Reshaping a minibinder against a DUF1805 protein

The starting design was a minibinder of 69 residues that laid three helices against a DUF1805 domain-containing protein from Endomicrobiia. All structures and binding effects here were computed rather than measured, and they may be mistaken.

Target sequence: MQLKQITVDGKTFEAFEGEIAPGTNLVFIKGAKGFIMCGYLNLETAEKFKNIAAIATGVKTVEDMLNAKIVKSTTFAQEAGIKTGMPVREALKLI

Starting design: SSFKEKVEEAAKFFGTDDPKKIARGVAMINANLDKSVNPSIEITDEDMEELVEERGKKVKKAIDEEKNS

This is the structural model for those sequences.
């Protein structure tokens, strides 16, 4: 499991996927301004630090996350235009 | 060290059979994600240990549920 760069609609991101324990996967996609993460990462910490962050659940791979929808986000992500139900690919435009 | 190097350090804790090590790796990635987009924040040792403990409960719960499914 390694951090790698991906390109989505001409914009680059740092992405990670990996099985951290049997049946448990960690996935995130990081932009310059914020990040999208799986449900195993703590959104409350991102809120405390006033960061743009959001969660997409049910994902095992970066490709799963790219095809997923936002289920929860910090208030700062909401101010940046990220909304519950938004496709992750659209949210990536805002980070 | 770079964000990539910090993620690679955290990843060394994964694939073990120790939920506390897995939790530490998860906490390291969580903290470094926040730091990477907001370099001015300070993550104290107390913040880190609280995150490790809280993530450890969630990781252990997920592992236990997988074994019982």
């Amino acid at each position: 499991m390694q951090l790698k760069q991906i390109t989505v609609d001409g914009k680059t991101f740092e992405a990670f996927e990996g099985e951290i324990a049997p049946g448990t996967n960690l996935v995130f996609i990081k932009g310059a301004k914020g990040f999208i993460m799986c449900g195993y990462l703590n959104l409350e910490t991102a809120e405390k630090f006033k960061n743009i962050a959001a969660i997409a659940t049910g994902v095992k791979t970066v490709e799963d996350m790219l095809n997923a929808k936002i289920v929860k986000s910090t208030t700062f992500a909401q101010e940046a235009g990220i909304k519950t139900g938004m496709p992750v690919r659209e949210a990536l435009k805002l980070i | 060290s770079s964000f990539k190097e910090k993620v690679e350090e955290a990843a060394k804790f994964f694939g073990t059979d120790d939920p506390k090590k897995i939790a530490r790796g998860v906490a390291m990635i969580n903290a470094n994600l926040d730091k990477s987009v907001n370099p001015s924040i300070e993550i104290t040792d107390e913040d880190m240990e609280e995150l490790v403990e809280e993530r450890g409960k969630k990781v252990k719960k997920a592992i236990d549920e997988e074994k019982n499914s």

The binder's first helix rested on the target's strands, around target L3, F16 and F28. Its second helix ran across target L26, F28 and F35 toward target N42 and N51, and the following loop covered target F49. The third helix stretched from target K48 past the loop bearing target Y40 to target G23.

Each step made substitutions in the working design, meaning the best binder so far. Below, the target's residues are marked as such, and all others belong to the binder.

1. N30->Q lengthened a second-helix amide that touched target L41 and N42 and hydrogen-bonded to the latter's backbone. The predicted effect was positive, and this became the working design. Q30 kept those contacts and reached target T45, while R55 gained a hydrogen bond to the backbone of target L41. The extra methylene probably improved the fit without sacrificing the polar contact.

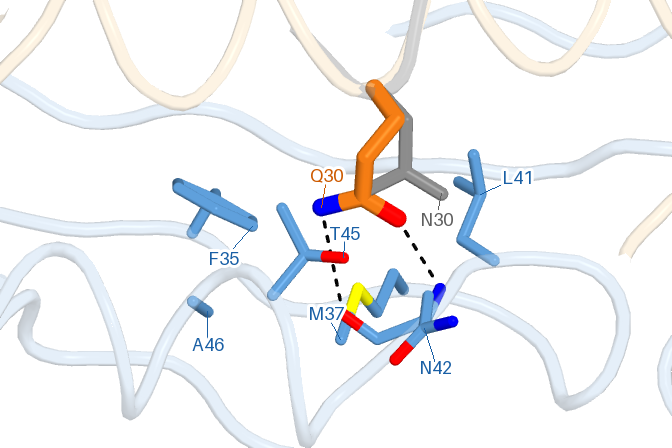
N30->Q beside target L41, N42 and T45, with the old side chain gray, the new one orange and target residues blue. Dashes in these pictures mark polar contacts in a single prediction; the discussion ignores those that don't recur across predictions.

2. F3->L/F14->I/V26->R/D47->M altered the phenylalanine lying on target L3, E14, F28 and K30, another on target M1, I20 and L26, a valine on target L26, and a salt bridge to target K48. The variant ranked far lower. Position 3 retained only target F28, I14 touched target I20 and Y40, R26 hydrogen-bonded to the backbone of target Y40, and M47 met target F49. Reduced aromatic coverage and the lost charge pair may both have contributed.

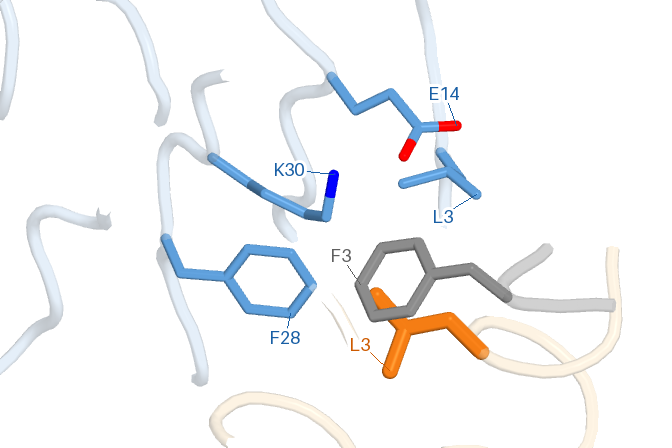
F3->L among target L3, E14, F28 and K30.

3. K4->R exchanged positive side chains in the first helix, against target L3. Predicted affinity was essentially unchanged, so the working design stayed. R4 added a hydrogen bond to the backbone of target L3, perhaps worth little in competition with water.

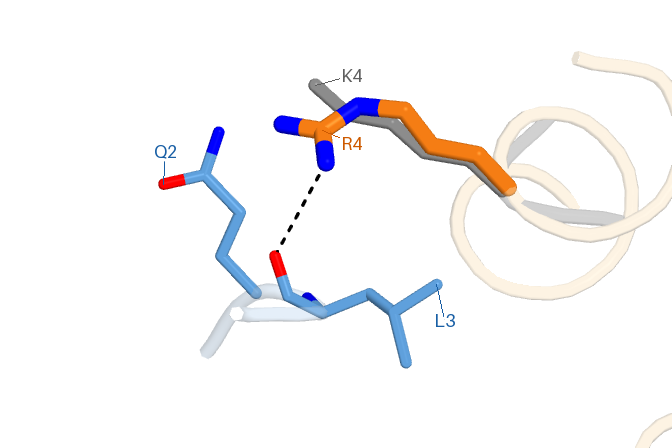
K4->R near target Q2 and L3.

4. N38->E/E42->L changed the loop after the second helix, where N38 hydrogen-bonded to target N51 and the backbone of target F49, and E42 grazed target F49. The pair was predicted to weaken binding. E38 held no lasting contact, and L42 remained peripheral. Unlike asparagine, a charged glutamate side chain cannot donate a hydrogen bond, which may explain the loss.

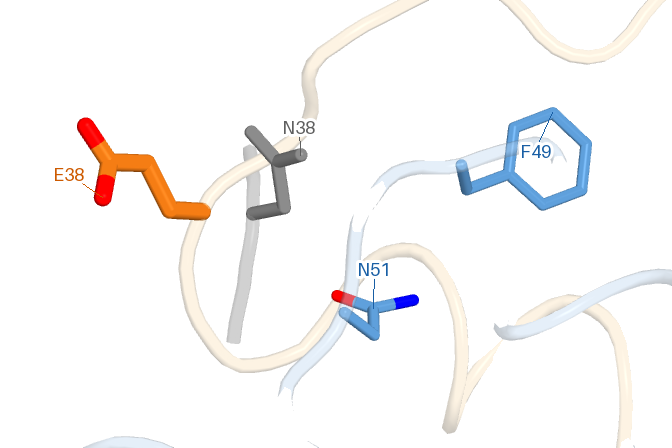
N38->E with target F49 and N51.

5. V7->L/F14->Y/Q30->I/R55->L involved V7 on target F16, F14 on target M1, I20 and L26, and the hydrogen bonds from Q30 and R55 to the backbone of target Y40, L41 and N42. This variant came out behind in the prediction. L7 shifted to target L3 and F28, and Y14 lost target L26. I30 and L55 still touched the target loop but could not hydrogen-bond to it, a plausible cost that was not tested separately here.

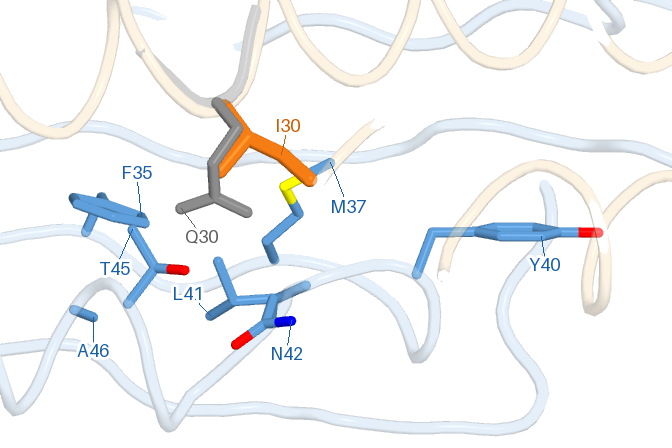
Q30->I near target M37, L41 and N42.

6. E66->R reversed a charge late in the third helix, beside target P22 and G23. The prediction hardly moved, and the substitution was set aside. R66 touched the same uncharged residues, suggesting that charge mattered little there.

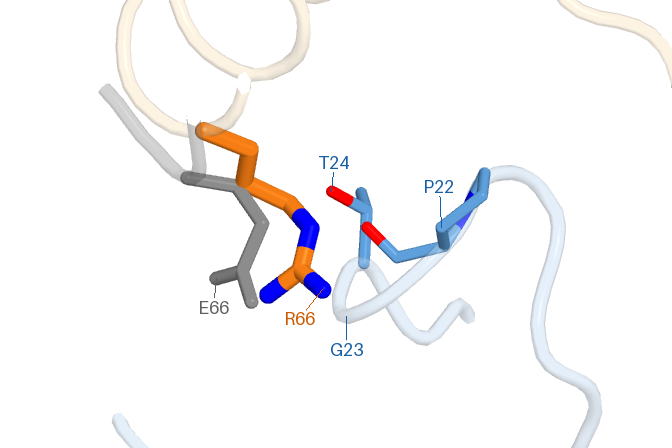
E66->R alongside target P22, G23 and T24.

7. A11->M enlarged a first-helix residue that touched target M1. It ranked about level with the working design and was not kept. M11 also reached target F16, but V26 lost target L26, possibly offsetting the gain.

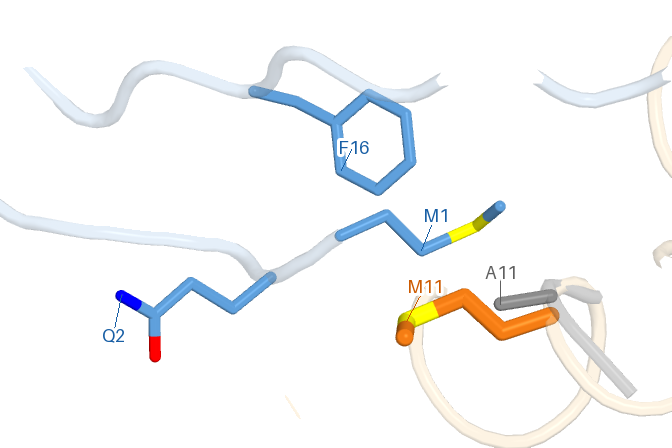
A11->M with target M1, Q2 and F16.

8. F3->W put a larger ring into the first helix, against target L3, E14, F28 and K30. Predicted affinity was lower. W3 kept the same partners and K4 gained a salt bridge to target E14, while R55 lost its hydrogen bond to target L41. These contacts did not clearly explain the result.

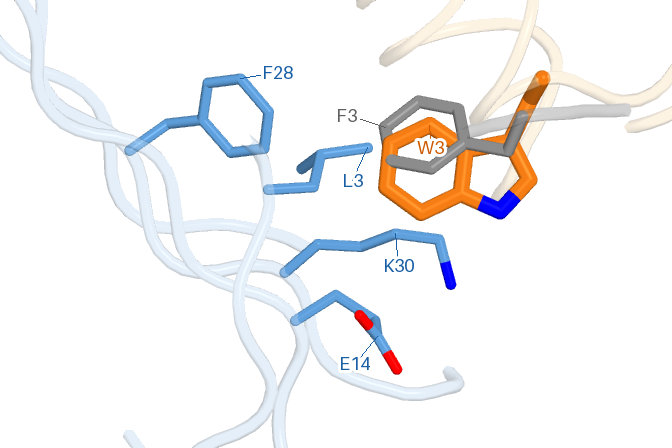
F3->W against target L3, E14, F28 and K30.

9. L33->E/L51->Y replaced a second-helix leucine seated on target F28, K30 and F35 and a third-helix leucine on target N42. The predicted effect was strongly negative. The binder could not be placed reliably, so its new contacts were unknown. Burying a carboxylate against aromatic rings was a likely problem, although the tyrosine may have contributed.

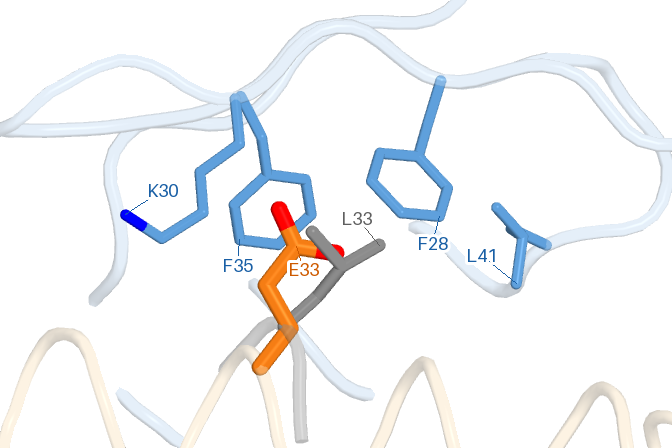
L33->E laid onto the earlier design's pose, near target F28, K30 and F35.

10. I41->H changed a loop residue resting on target F49. The predicted effect was neutral, and I41 stayed. H41 lay against the same ring, and S36 gained a hydrogen bond to target K30 as D34 lost some contacts. The position apparently tolerated a more polar side chain.

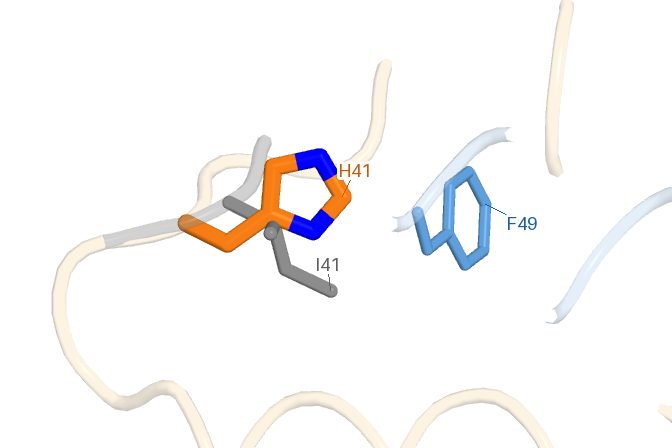
I41->H next to target F49.

11. F3->N/A11->V/D34->F/E66->H changed F3 on the target's strands, A11 on target M1, E66 on target P22 and G23, and D34, which touched target F35, A46 and F49 and hydrogen-bonded to target N51. The combination ranked lower. F34 additionally reached target L41 and T45, V11 added target F16, and H66 kept its neighbours. N3 hydrogen-bonded to target E14 but left target F28 and K30, a loss that may have outweighed the added packing.

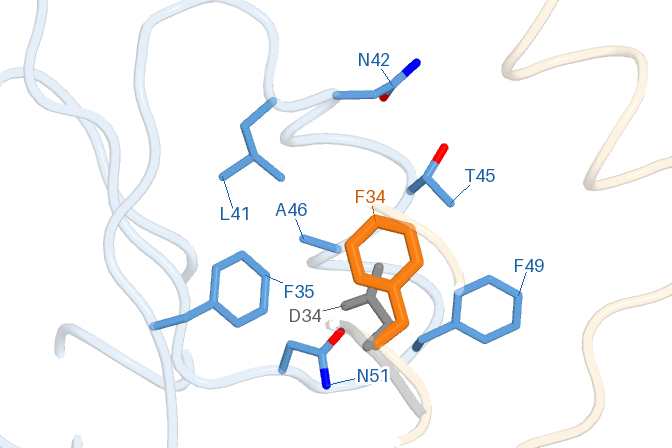
D34->F among target F35, T45, F49 and N51.

12. F3->A removed the ring that covered target L3, E14, F28 and K30. This was predicted to weaken binding. A3 only brushed target L3. With tryptophan also behind, the likely lesson was that this patch suited the size and shape of phenylalanine.

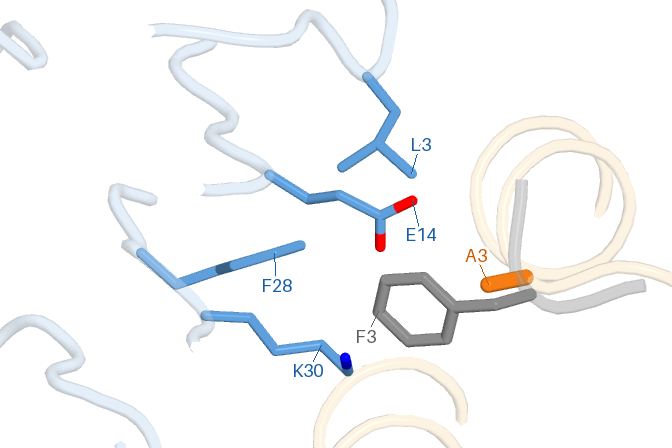
F3->A with target L3, E14, F28 and K30.

13. K4->R/I22->V/D34->I/E66->H involved K4 on target L3, I22 on target I20 and A21, D34 on target F35, A46, F49 and N51, and E66 on target P22 and G23. The set came out ahead in the prediction and became the working design. I34 packed against target T45, F49 and N51, R4 hydrogen-bonded to the backbone of target L3, and V22 and H66 kept their partners. F14 also gained target F16. Replacing a carboxylate beside an aromatic ring may have helped, but no substitution could be credited individually.

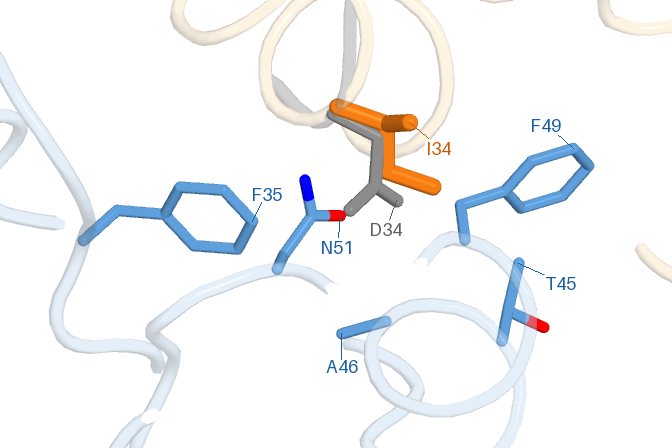
D34->I beside target T45, F49 and N51.

14. A11->L/F14->T/I29->R/D47->L altered a marginal contact with target M1, the ring on target M1, F16, I20 and L26, the isoleucine on target L26, F28 and L41, and the salt bridge to target K48. Predicted affinity was far lower. No dependable binding arrangement emerged. Removing an aromatic ring while pushing a charge into a nonpolar patch probably undermined the interface.

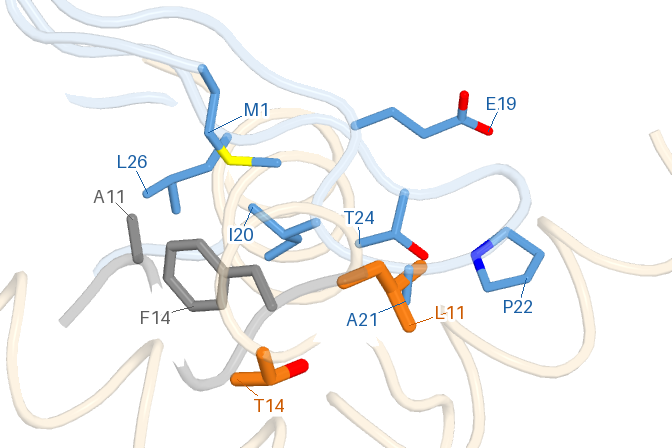
F14->T and A11->L laid onto the earlier design's pose, near target M1, I20 and L26.

15. V26->I/L51->Q/K58->N/I63->L changed V26 on target L26 and third-helix residues touching target N42, Y40 and A21, respectively. The variant fell far behind in the prediction. I26 moved to target I20 and Y40, L63 moved to target P22, and Q51 and N58 scarcely reached the target. E54 also lost its hydrogen bond to target N42, suggesting a loosened third helix.

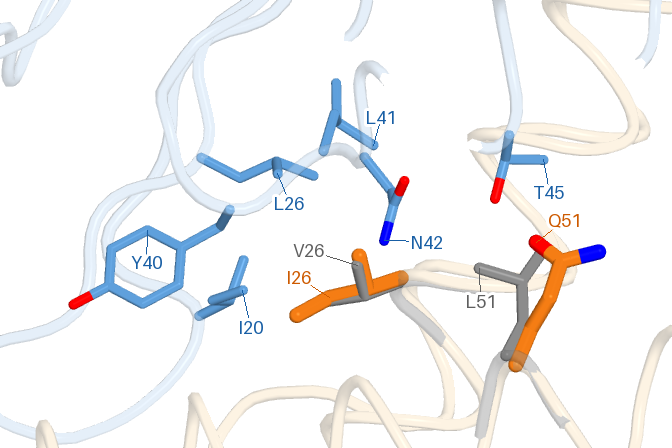
V26->I and L51->Q with target I20, L26, Y40, N42 and T45.

16. A11->G/L51->P/K58->A/I63->W replaced an alanine grazing target M1 and the same third-helix residues on target N42, Y40 and A21. These were predicted to weaken binding greatly. G11 had no persistent contact, P51 and A58 kept their partners, and W63 met target P22. Glycine and proline both tend to destabilize helices, so the cost may have lain in the binder's own fold.

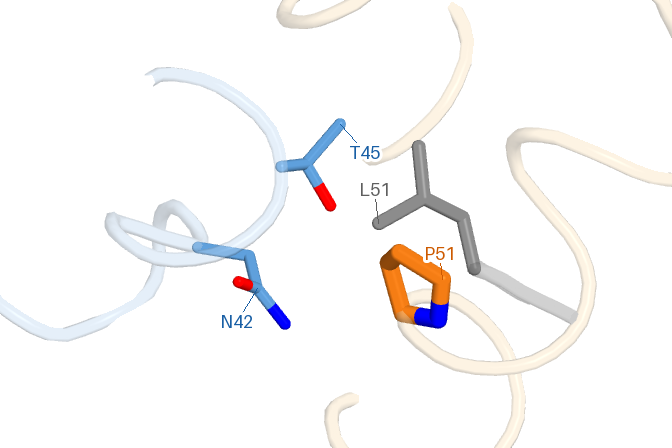
L51->P near target N42 and T45.

17. Q30->F put a ring in place of the amide that touched target L41 and hydrogen-bonded to the backbone of target N42. It ranked far lower. F30 touched a broader surface, including target F35, T45 and A46, but the hydrogen bond vanished and both I34 and L51 lost contacts. As with isoleucine in step 5, nonpolar packing apparently could not replace the amide.

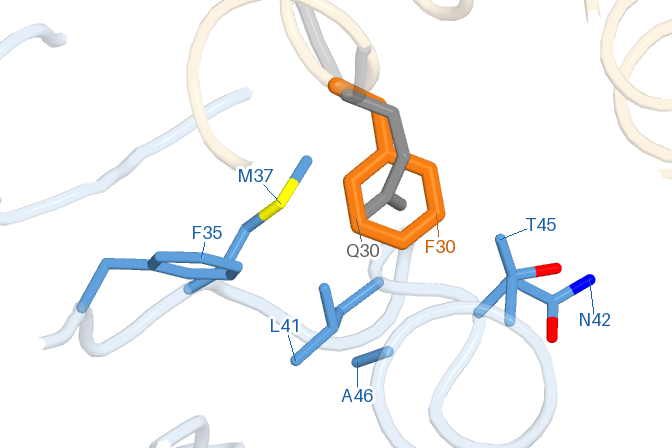
Q30->F among target F35, L41, N42, T45 and A46.

18. A11->V added a branched side chain where alanine only skimmed target M1. Predicted affinity stayed about the same, and alanine was retained. V11 packed against target M1 and F16 while F14 lost target F16, so the contact may simply have changed hands.

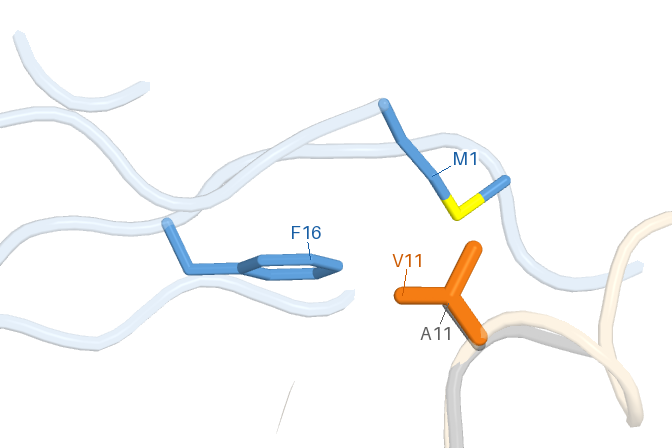
A11->V beside target M1 and F16.

19. A11->M/E54->S changed that same alanine near target M1 and shortened a third-helix residue hydrogen-bonded to target N42. The predicted effect was positive, and both substitutions were carried forward. M11 packed against target M1 and F16, S54 kept the hydrogen bond, and D47 gained target F49. Methionine alone had been neutral in step 7, which pointed toward the serine or the pairing, although that comparison used an earlier working design.

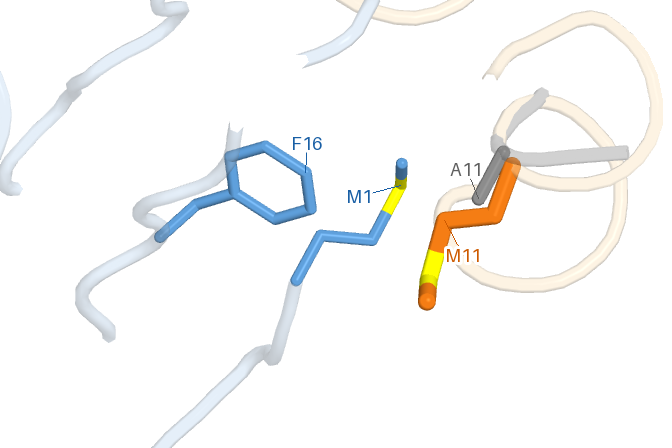
A11->M against target M1 and F16.

The best design came from step 19 and carried K4->R/A11->M/I22->V/N30->Q/D34->I/E54->S/E66->H. It ranked far higher than the starting design, with a confidently predicted interface.

Final design: SSFREKVEEAMKFFGTDDPKKVARGVAMIQANLIKSVNPSIEITDEDMEELVESRGKKVKKAIDEHKNS

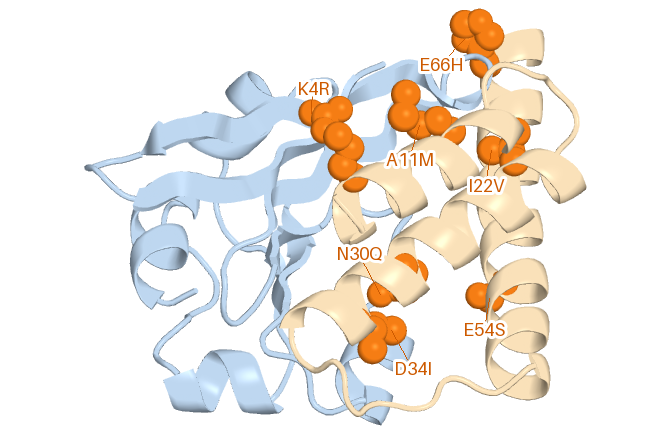
The final complex, with the target pale blue, the binder pale orange and the side chains that differ from the start as orange spheres.

The predictions favored nonpolar cover for the target's strands. Phenylalanine at position 3 did better than a larger or a smaller side chain. F14, I29 and L33 appeared to carry much of the remaining cover, though they were changed only in combinations. Along the target loop from Y40 to N42, the predictions favored hydrogen bonding, most clearly from glutamine at position 30, accompanied by R55 and S54. The best design also placed hydrophobic I34 against target F49, paired D47 with target K48, and kept L51 and K58 against the target loop. Positions 4, 11, 41 and 66 tolerated the single substitutions tried.

The predictions disfavored trading the amide at position 30 for nonpolar bulk. Less directly, they argued against charges at positions 29 and 33, against glutamate in place of N38, and against glycine or proline within the helices. Touching more of the target was not enough: the higher-ranked designs kept nonpolar side chains on its nonpolar surface and hydrogen-bond partners on its exposed backbone.